Mutating a minibinder against a Micromonospora peptidase inhibitor

The target is a peptidase inhibitor from Micromonospora, or possibly one domain of it.

Target sequence: MRHIGTTLAGLALVGTTVLAGAPAQAAAPATTDALALSCPSTGALCLYKDAGFLNILDVLNGSASLVNTNADNAVTSVRNRGTCAYKLYRNGDRSDSPITVGPRTEISNLGTFWGLQWNDSISYAQIWC

Starting minibinder sequence: LEEELKVFKKFMKAFDYFYSEEKIKEVLEKAMKNPKAKKLLEEHVKKMKEMMKTKDEKKEKKLMSELNKLYMQILDQ

Predicted starting complex, target first:
Amino acid sequence: MRHIGTTLAGLALVGTTVLAGAPAQAAAPATTDALALSCPSTGALCLYKDAGFLNILDVLNGSASLVNTNADNAVTSVRNRGTCAYKLYRNGDRSDSPITVGPRTEISNLGTFWGLQWNDSISYAQIWC
Amino acid sequence: LEEELKVFKKFMKAFDYFYSEEKIKEVLEKAMKNPKAKKLLEEHVKKMKEMMKTKDEKKEKKLMSELNKLYMQILDQ
């Protein structure tokens, strides 16, 4: 269930001097997620919603649970821009057997590469140095 | 370099560990052209074989760290 702040973020919160005048963030094209993440050239595991590294969901700099985030069970492609491997688990408690993505390695479609059970199913990423 | 590729394939299957085919080709090509890269690849292959033989989780973790480092060193050649 994604109740990710059905509220508009920070509507009245960040009221500084020119609060209403120029909330740099609020003026962005609302429907396109103007806060686009970008995959850094080094050091991170990048997680994407769609195959072919489209619609980035998260950028991880170490181990992380995806449970209760918008990336949980939504990842279709990954880029490992780091020097360590990452184990990817389908269960947030790591009760399953993971697959491992090596350093500087990309997978453009988890489901076609490892089988459909890996599509939209990742719940935990563990850095493995 | 056919033997080294076989070891990569065995390692990937044993650990459900993925190296991209393009990066493996790059590693092998560098080893054909560069004696330093060749030495690094030989060490990488040795450690993959060692890791496939061990049951010790502490040793496995150490070997993985060494493999990651060697792999990156080859790619930097």

Nothing here rests on a binding measurement; every structure and every effect is predicted.

The first step is N68R. Against the starting design, which serves as the template, this variant is predicted to be the weaker binder. Asn68, in the binder's fourth helix, packs against target Pro103 and hydrogen-bonds to the backbone of target Trp128. With arginine, the complex cannot be modelled reliably. Arginine also donates hydrogen bonds, but may be too long for a site that asparagine just spans.

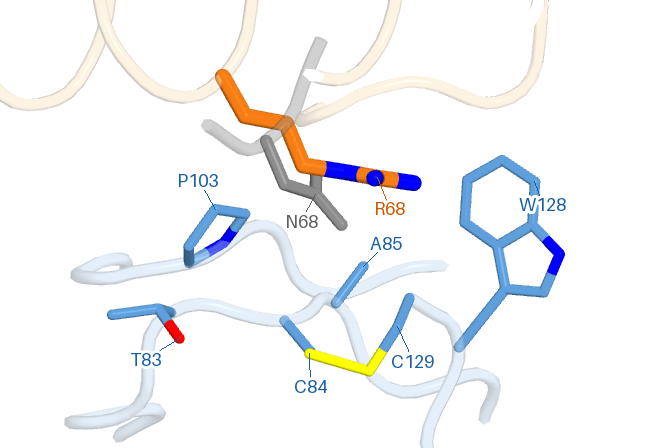
N68R beside target Pro103 and Trp128, with the old side chain gray, the new one orange and target residues blue. The close-ups each come from a single predicted structure, whose polar contacts are dashed; some don't hold up in repeat predictions, and the text doesn't count them.

Predicted binding by the Y17F variant far surpasses that of the template. Binder Tyr17 lies in a loop, against target Ala85, Thr100, Gly102 and Pro103, and phenylalanine keeps all of these but Pro103. Since only a hydroxyl is removed, a plausible inference is that burying this polar group costs more than it returns. Y17F joins the template.

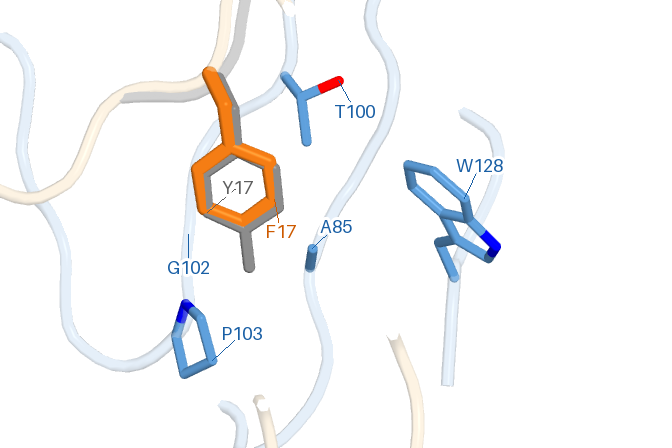
Y17F among target Ala85, Thr100, Gly102, Pro103 and Trp128.

K23V seems, in prediction, to hurt binding. This position in the binder's second helix only grazes target Arg104, with either side chain. Binder Tyr19 gains contact with target Gly102, and binder Asn68 with target Cys84, so the contacts do not explain the decline. Valine's poor fit to helices may contribute.

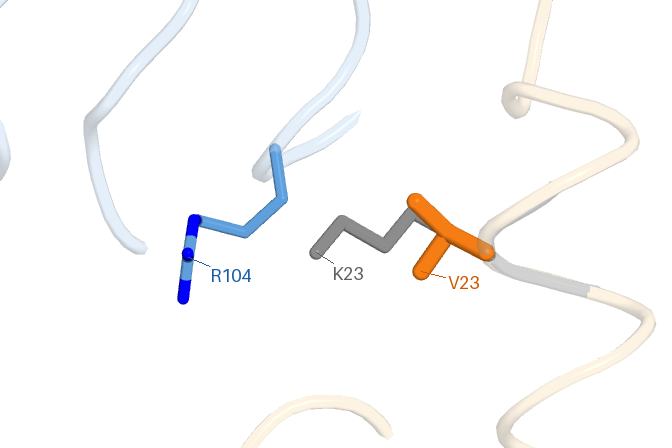
K23V near target Arg104, with the old binder laid onto the new pose.

Compared with the template, L75F is expected to be a much weaker binder. Leu75, near the end of the binder's fourth helix, makes no lasting contact with the target, yet the variant has no dependable bound arrangement. The larger ring may disturb the binder's own packing.

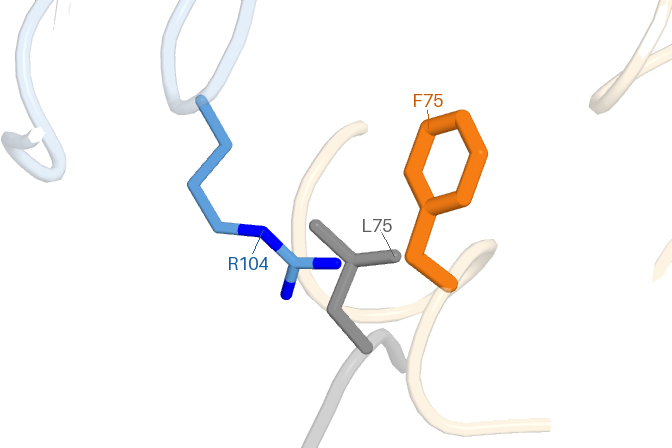
L75F with target Arg104.

Modelled binding by D16L trails that of the template. In the binder's loop, Asp16 rests against target Ile99 and shares a backbone hydrogen bond with target Thr100. Leucine gives up both and meets target Trp114 instead. Binder Phe18 also leaves target Thr105, and binder Met51 leaves target Trp128. The new greasy contact apparently comes at the cost of the loop's alignment with the target strand.

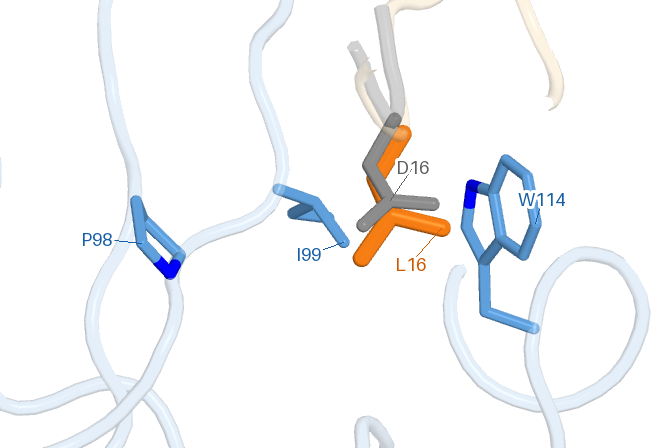
D16L with target Pro98, Ile99 and Trp114.

At the same position, D16G also appears to reduce predicted binding. Glycine preserves the backbone bond to target Thr100, and binder Phe18 gains a backbone hydrogen bond to target Thr105, but the packing on target Ile99 disappears. Both replacements lose that contact, which suggests that the aspartate side chain helps seat the loop.

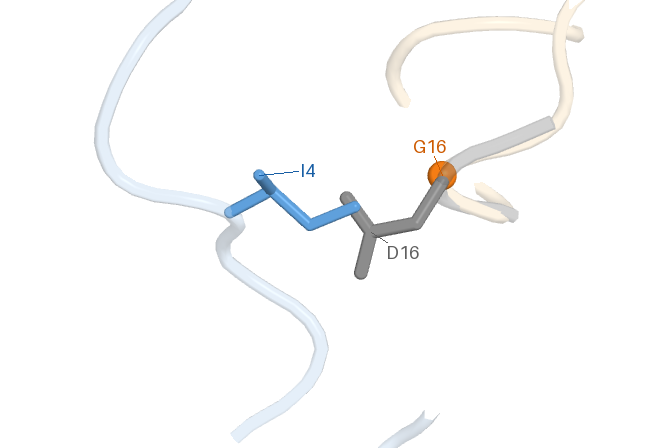
D16G with target Ile4, the old binder laid onto the new pose.

The M72L variant is predicted to bind more weakly than the template. Met72, in the binder's fourth helix, lies against target Thr83 and Arg104. Leucine keeps both and adds target Pro103, while binder Asp76 forms a salt bridge with target Arg104. These gains leave the result unexplained, although flexible methionine may fit the surface better than a branched side chain.

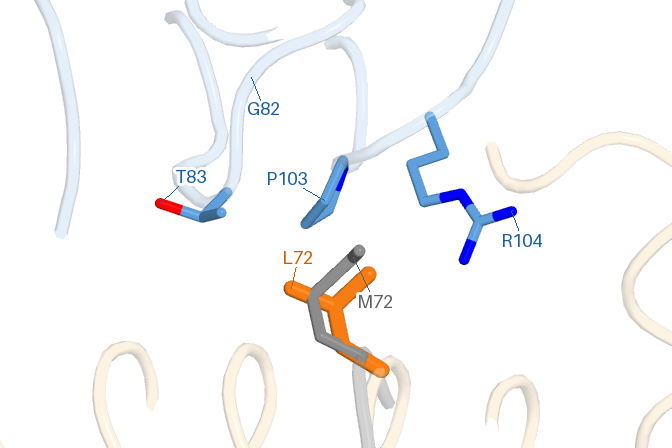
M72L beside target Gly82, Thr83, Pro103 and Arg104.

Computed binding by Y19F falls short of the template's. Either ring at this binder loop position only brushes target Pro103 and Thr105, so the contacts offer no explanation. The hydroxyl may be useful at a partly exposed site, where it could face water.

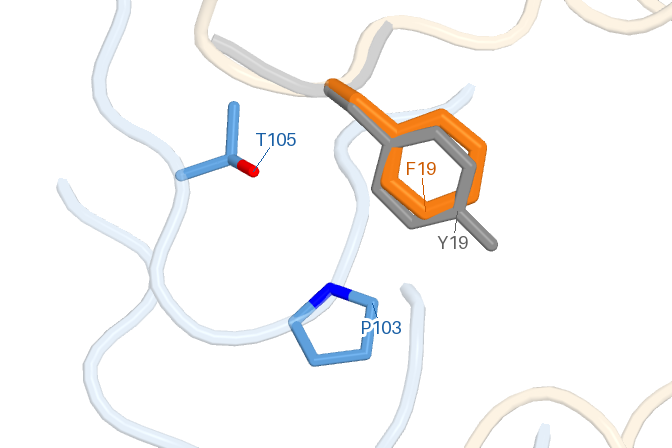
Y19F near target Pro103 and Thr105.

K61R seems to help binding in the prediction. Lys61, in the binder's fourth helix, makes glancing contact with target Trp128, and arginine touches both Trp128 and Cys129 lightly. The mutation keeps the positive charge but spreads it over a flat group with longer reach, which may suit the tryptophan ring and the end of the target chain. Contacts this faint make the reason tentative. K61R is carried forward alongside Y17F.

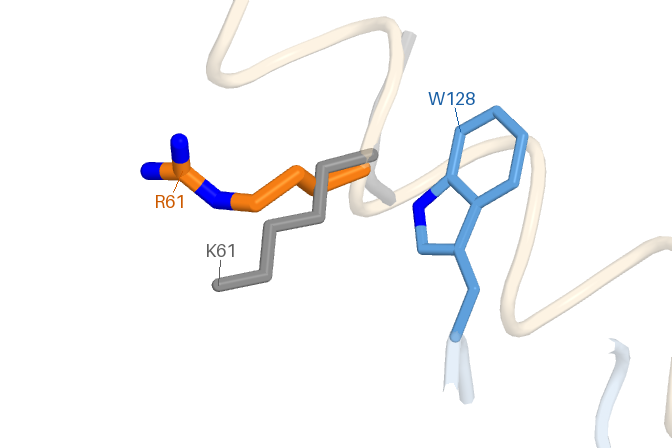
K61R next to target Trp128.

Set against the updated template, M64N is modelled as the weaker binder. Met64, about a helical turn further along the binder, packs on target Trp128. Asparagine keeps that contact and adds a hydrogen bond to the tryptophan's backbone, while binder Arg61 settles against Trp128 and binder Met72 against target Pro103. However, binder Phe17 and Met51 lose Trp128, and binder Ser20 loses its backbone hydrogen bond to target Thr105. The added polar bond seems a poor trade for the nonpolar enclosure of the ring.

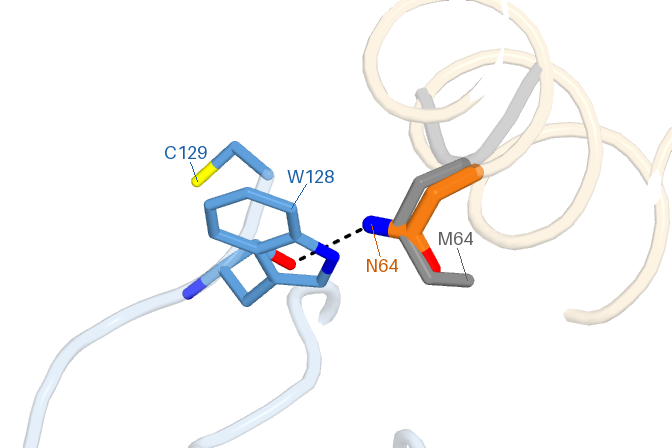
M64N with target Trp128 and Cys129.

Predicted binding by F18Q exceeds that of the template. Binder Phe18 forms backbone hydrogen bonds with target Thr100 and Gly102 and packs on target Phe113 and Trp114. Glutamine retains the bonds and Phe113, exchanging Trp114 for target Thr105 and Ile107, while binder Asn68 slips off target Pro103. A slim side chain with a polar tip may suit this mixed surface better than a rigid ring does. F18Q enters the template.

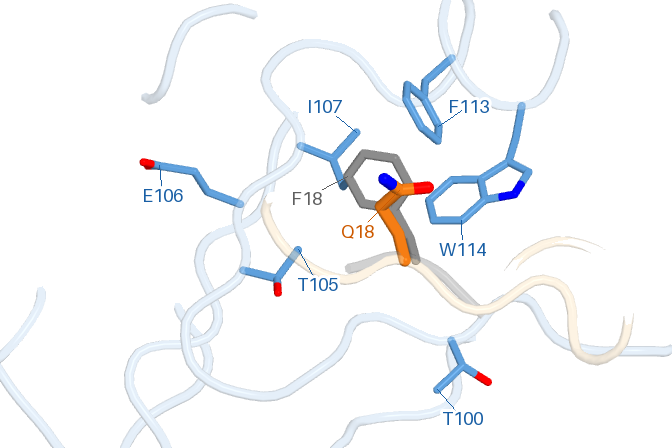
F18Q among target Thr100, Thr105, Ile107, Phe113 and Trp114.

R61F is predicted to hurt binding badly. Binder Arg61 only skims target Trp128 and Cys129, yet with phenylalanine no trustworthy complex emerges. An aromatic ring might seem a natural partner for tryptophan, but it removes the charge that lysine and arginine share, and that charge may matter more.

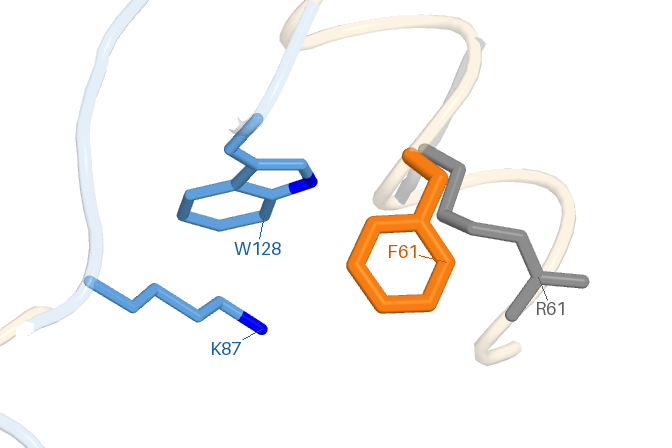
R61F near target Lys87 and Trp128, with the variant laid onto the earlier design's pose.

Relative to the template, N68M is expected to be a far weaker binder. Methionine cannot reproduce the hydrogen bond from binder Asn68 to the backbone of target Trp128, and it leans on target Pro103 instead, as does binder Met72. Binder Phe17 and Met51 lose Trp128, and binder Tyr19 loses Pro103. Together with the arginine result, this suggests that a short polar side chain here holds the surrounding contacts in register.

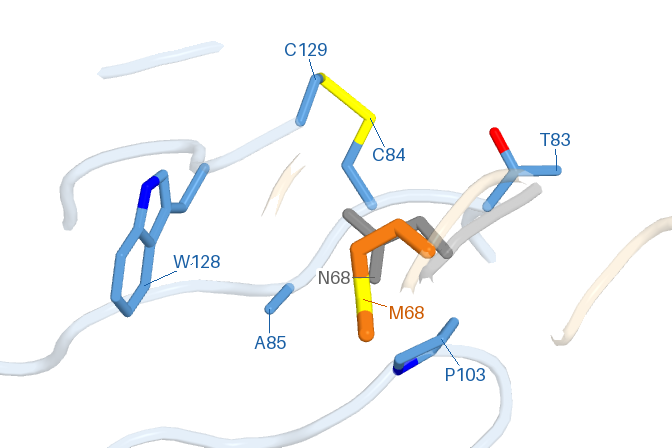
N68M with target Cys84, Ala85, Pro103 and Trp128.

Modelled binding by the reversion F17Y lags behind the template's. Both rings at this binder position touch target Ala85, Thr100, Gly102 and Trp128, though with tyrosine, binder Tyr19 parts from target Pro103. Phenylalanine is thus preferred in both backgrounds, supporting the inference that the hydroxyl itself is unwelcome.

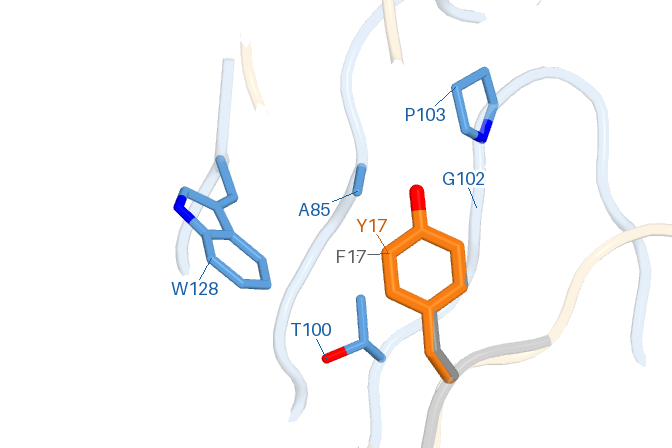
F17Y among target Ala85, Thr100, Gly102, Pro103 and Trp128.

R61M appears to damage predicted binding severely. The light contacts of binder Arg61 with target Trp128 and Cys129 give way to a complex that cannot be placed with confidence. Methionine is long and flexible but neutral, so the common thread with phenylalanine is plausibly the missing positive charge.

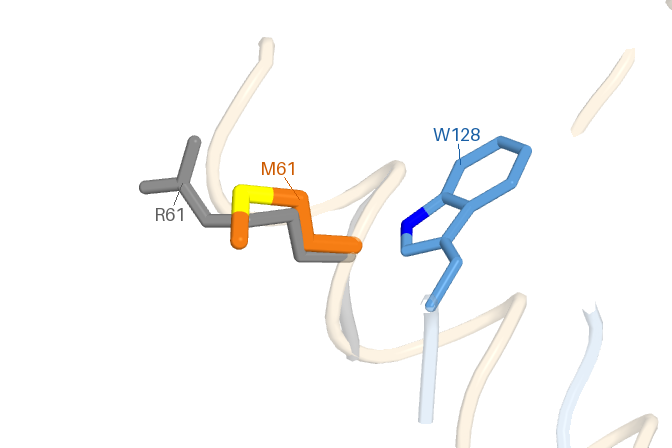
R61M near target Trp128, with the variant laid onto the earlier design's pose.

The M51I variant is predicted to bind much more weakly than the template. Met51 reaches from the binder's third helix to target Trp128, whereas isoleucine leaves the bound arrangement uncertain. Both are hydrophobic, so shape is the likely cause: isoleucine is shorter and branches close to the backbone.

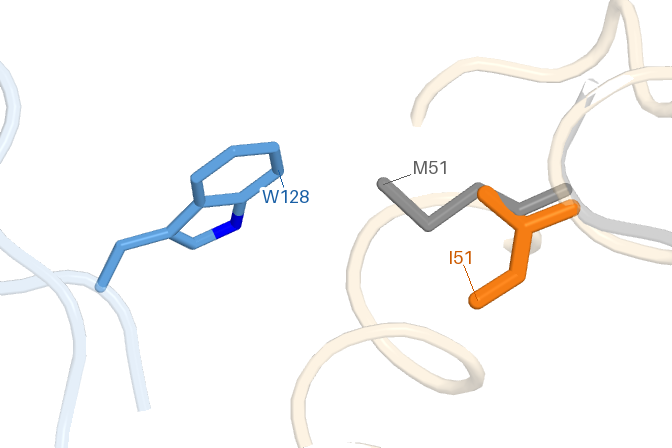
M51I beside target Trp128, with the variant laid onto the earlier design's pose.

When D16G is tried on the current template, its computed binding again comes out lower. As before, the binder keeps its backbone bond to target Thr100 and loses its packing on target Ile99. Glycine may also leave the loop too flexible.

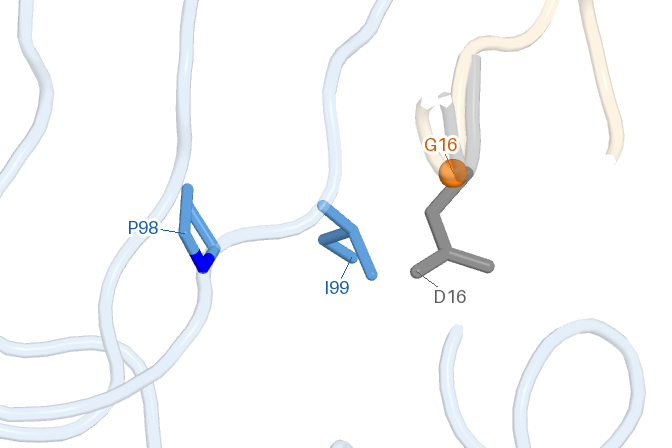
D16G with target Pro98 and Ile99.

Y19V seems to cost a great deal of predicted binding. In this template, binder Tyr19 packs on target Pro103; with valine, no reliable pose is found. Aromatic rings stack well on proline, and valine is probably too small to do likewise. That phenylalanine did less harm earlier fits a role for both the ring and its hydroxyl.

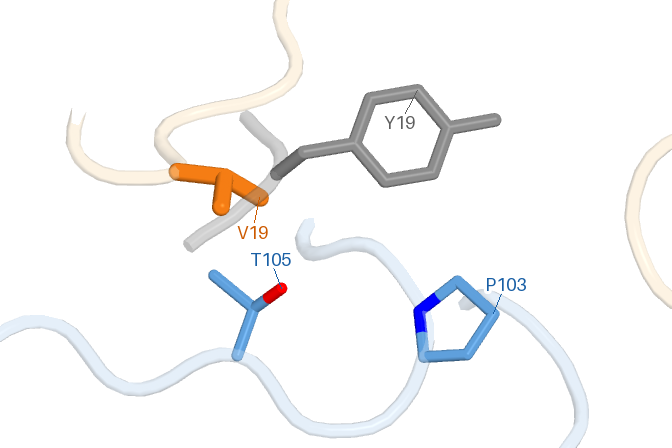
Y19V near target Pro103 and Thr105, with the variant laid onto the earlier design's pose.

K23R is predicted to be about as good a binder as the template, which stays unchanged. Binder Lys23 scarcely meets target Arg104, while arginine brings a like charge close to it at no evident cost. Given the valine result, this peripheral site may simply prefer a long, helix-friendly polar residue.

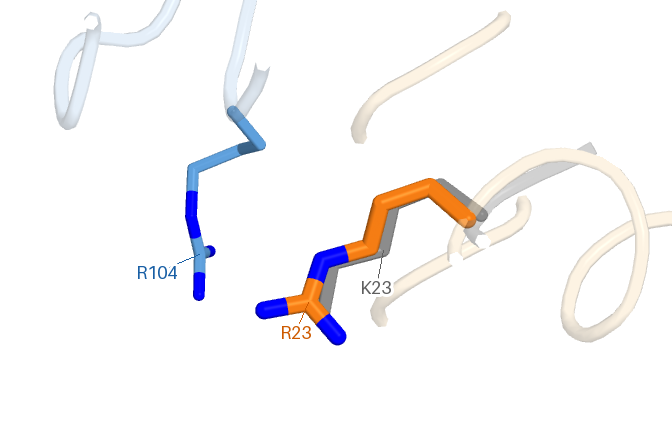
K23R near target Arg104.

The best design overall is Y17F/F18Q/K61R, which has a confidently modelled interface and is predicted to bind far better than the starting design.

Final sequence: LEEELKVFKKFMKAFDFQYSEEKIKEVLEKAMKNPKAKKLLEEHVKKMKEMMKTKDEKKERKLMSELNKLYMQILDQ

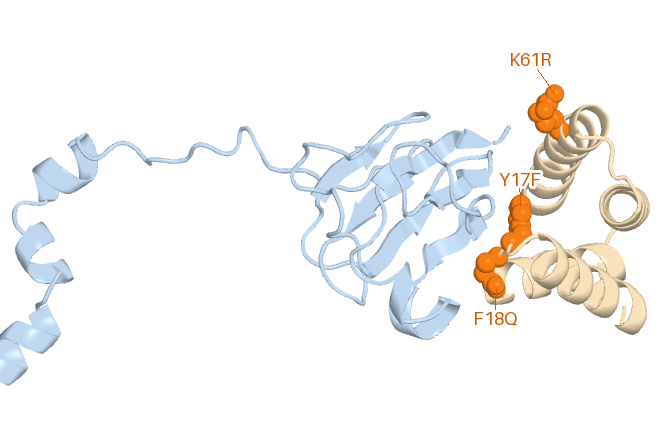
The final complex, with the target pale blue, the binder pale orange and the side chains that differ from the start as orange spheres.

For this target, the predictions favor a binder loop that pairs its backbone with target Thr100 and Gly102 and, through binder Ser20, with target Thr105. Along that loop they favor aspartate at 16 against target Ile99, phenylalanine at 17 against target Ala85 and Trp128, glutamine at 18 across target Thr105, Ile107 and Phe113, and tyrosine at 19 on target Pro103.

The other focus is target Trp128. Here the predictions favor flexible methionines at binder positions 51 and 64, asparagine at 68 to bond with the tryptophan's backbone, and a positive charge at 61, preferably arginine. Binder Met72 covers target Thr83 and Arg104. Binder Glu60 and Tyr71 also pack on target Trp128 and Pro103, respectively, but remain untested.

The predictions disfavor leucine or glycine at binder position 16, a hydroxyl at 17, valine at 19 or 23, branching at 51 or 72, nonpolar residues at 61, long side chains at 68 and a bulky ring at 75. Added contacts alone are a poor guide, since several variants gain them and are still predicted to bind more weakly.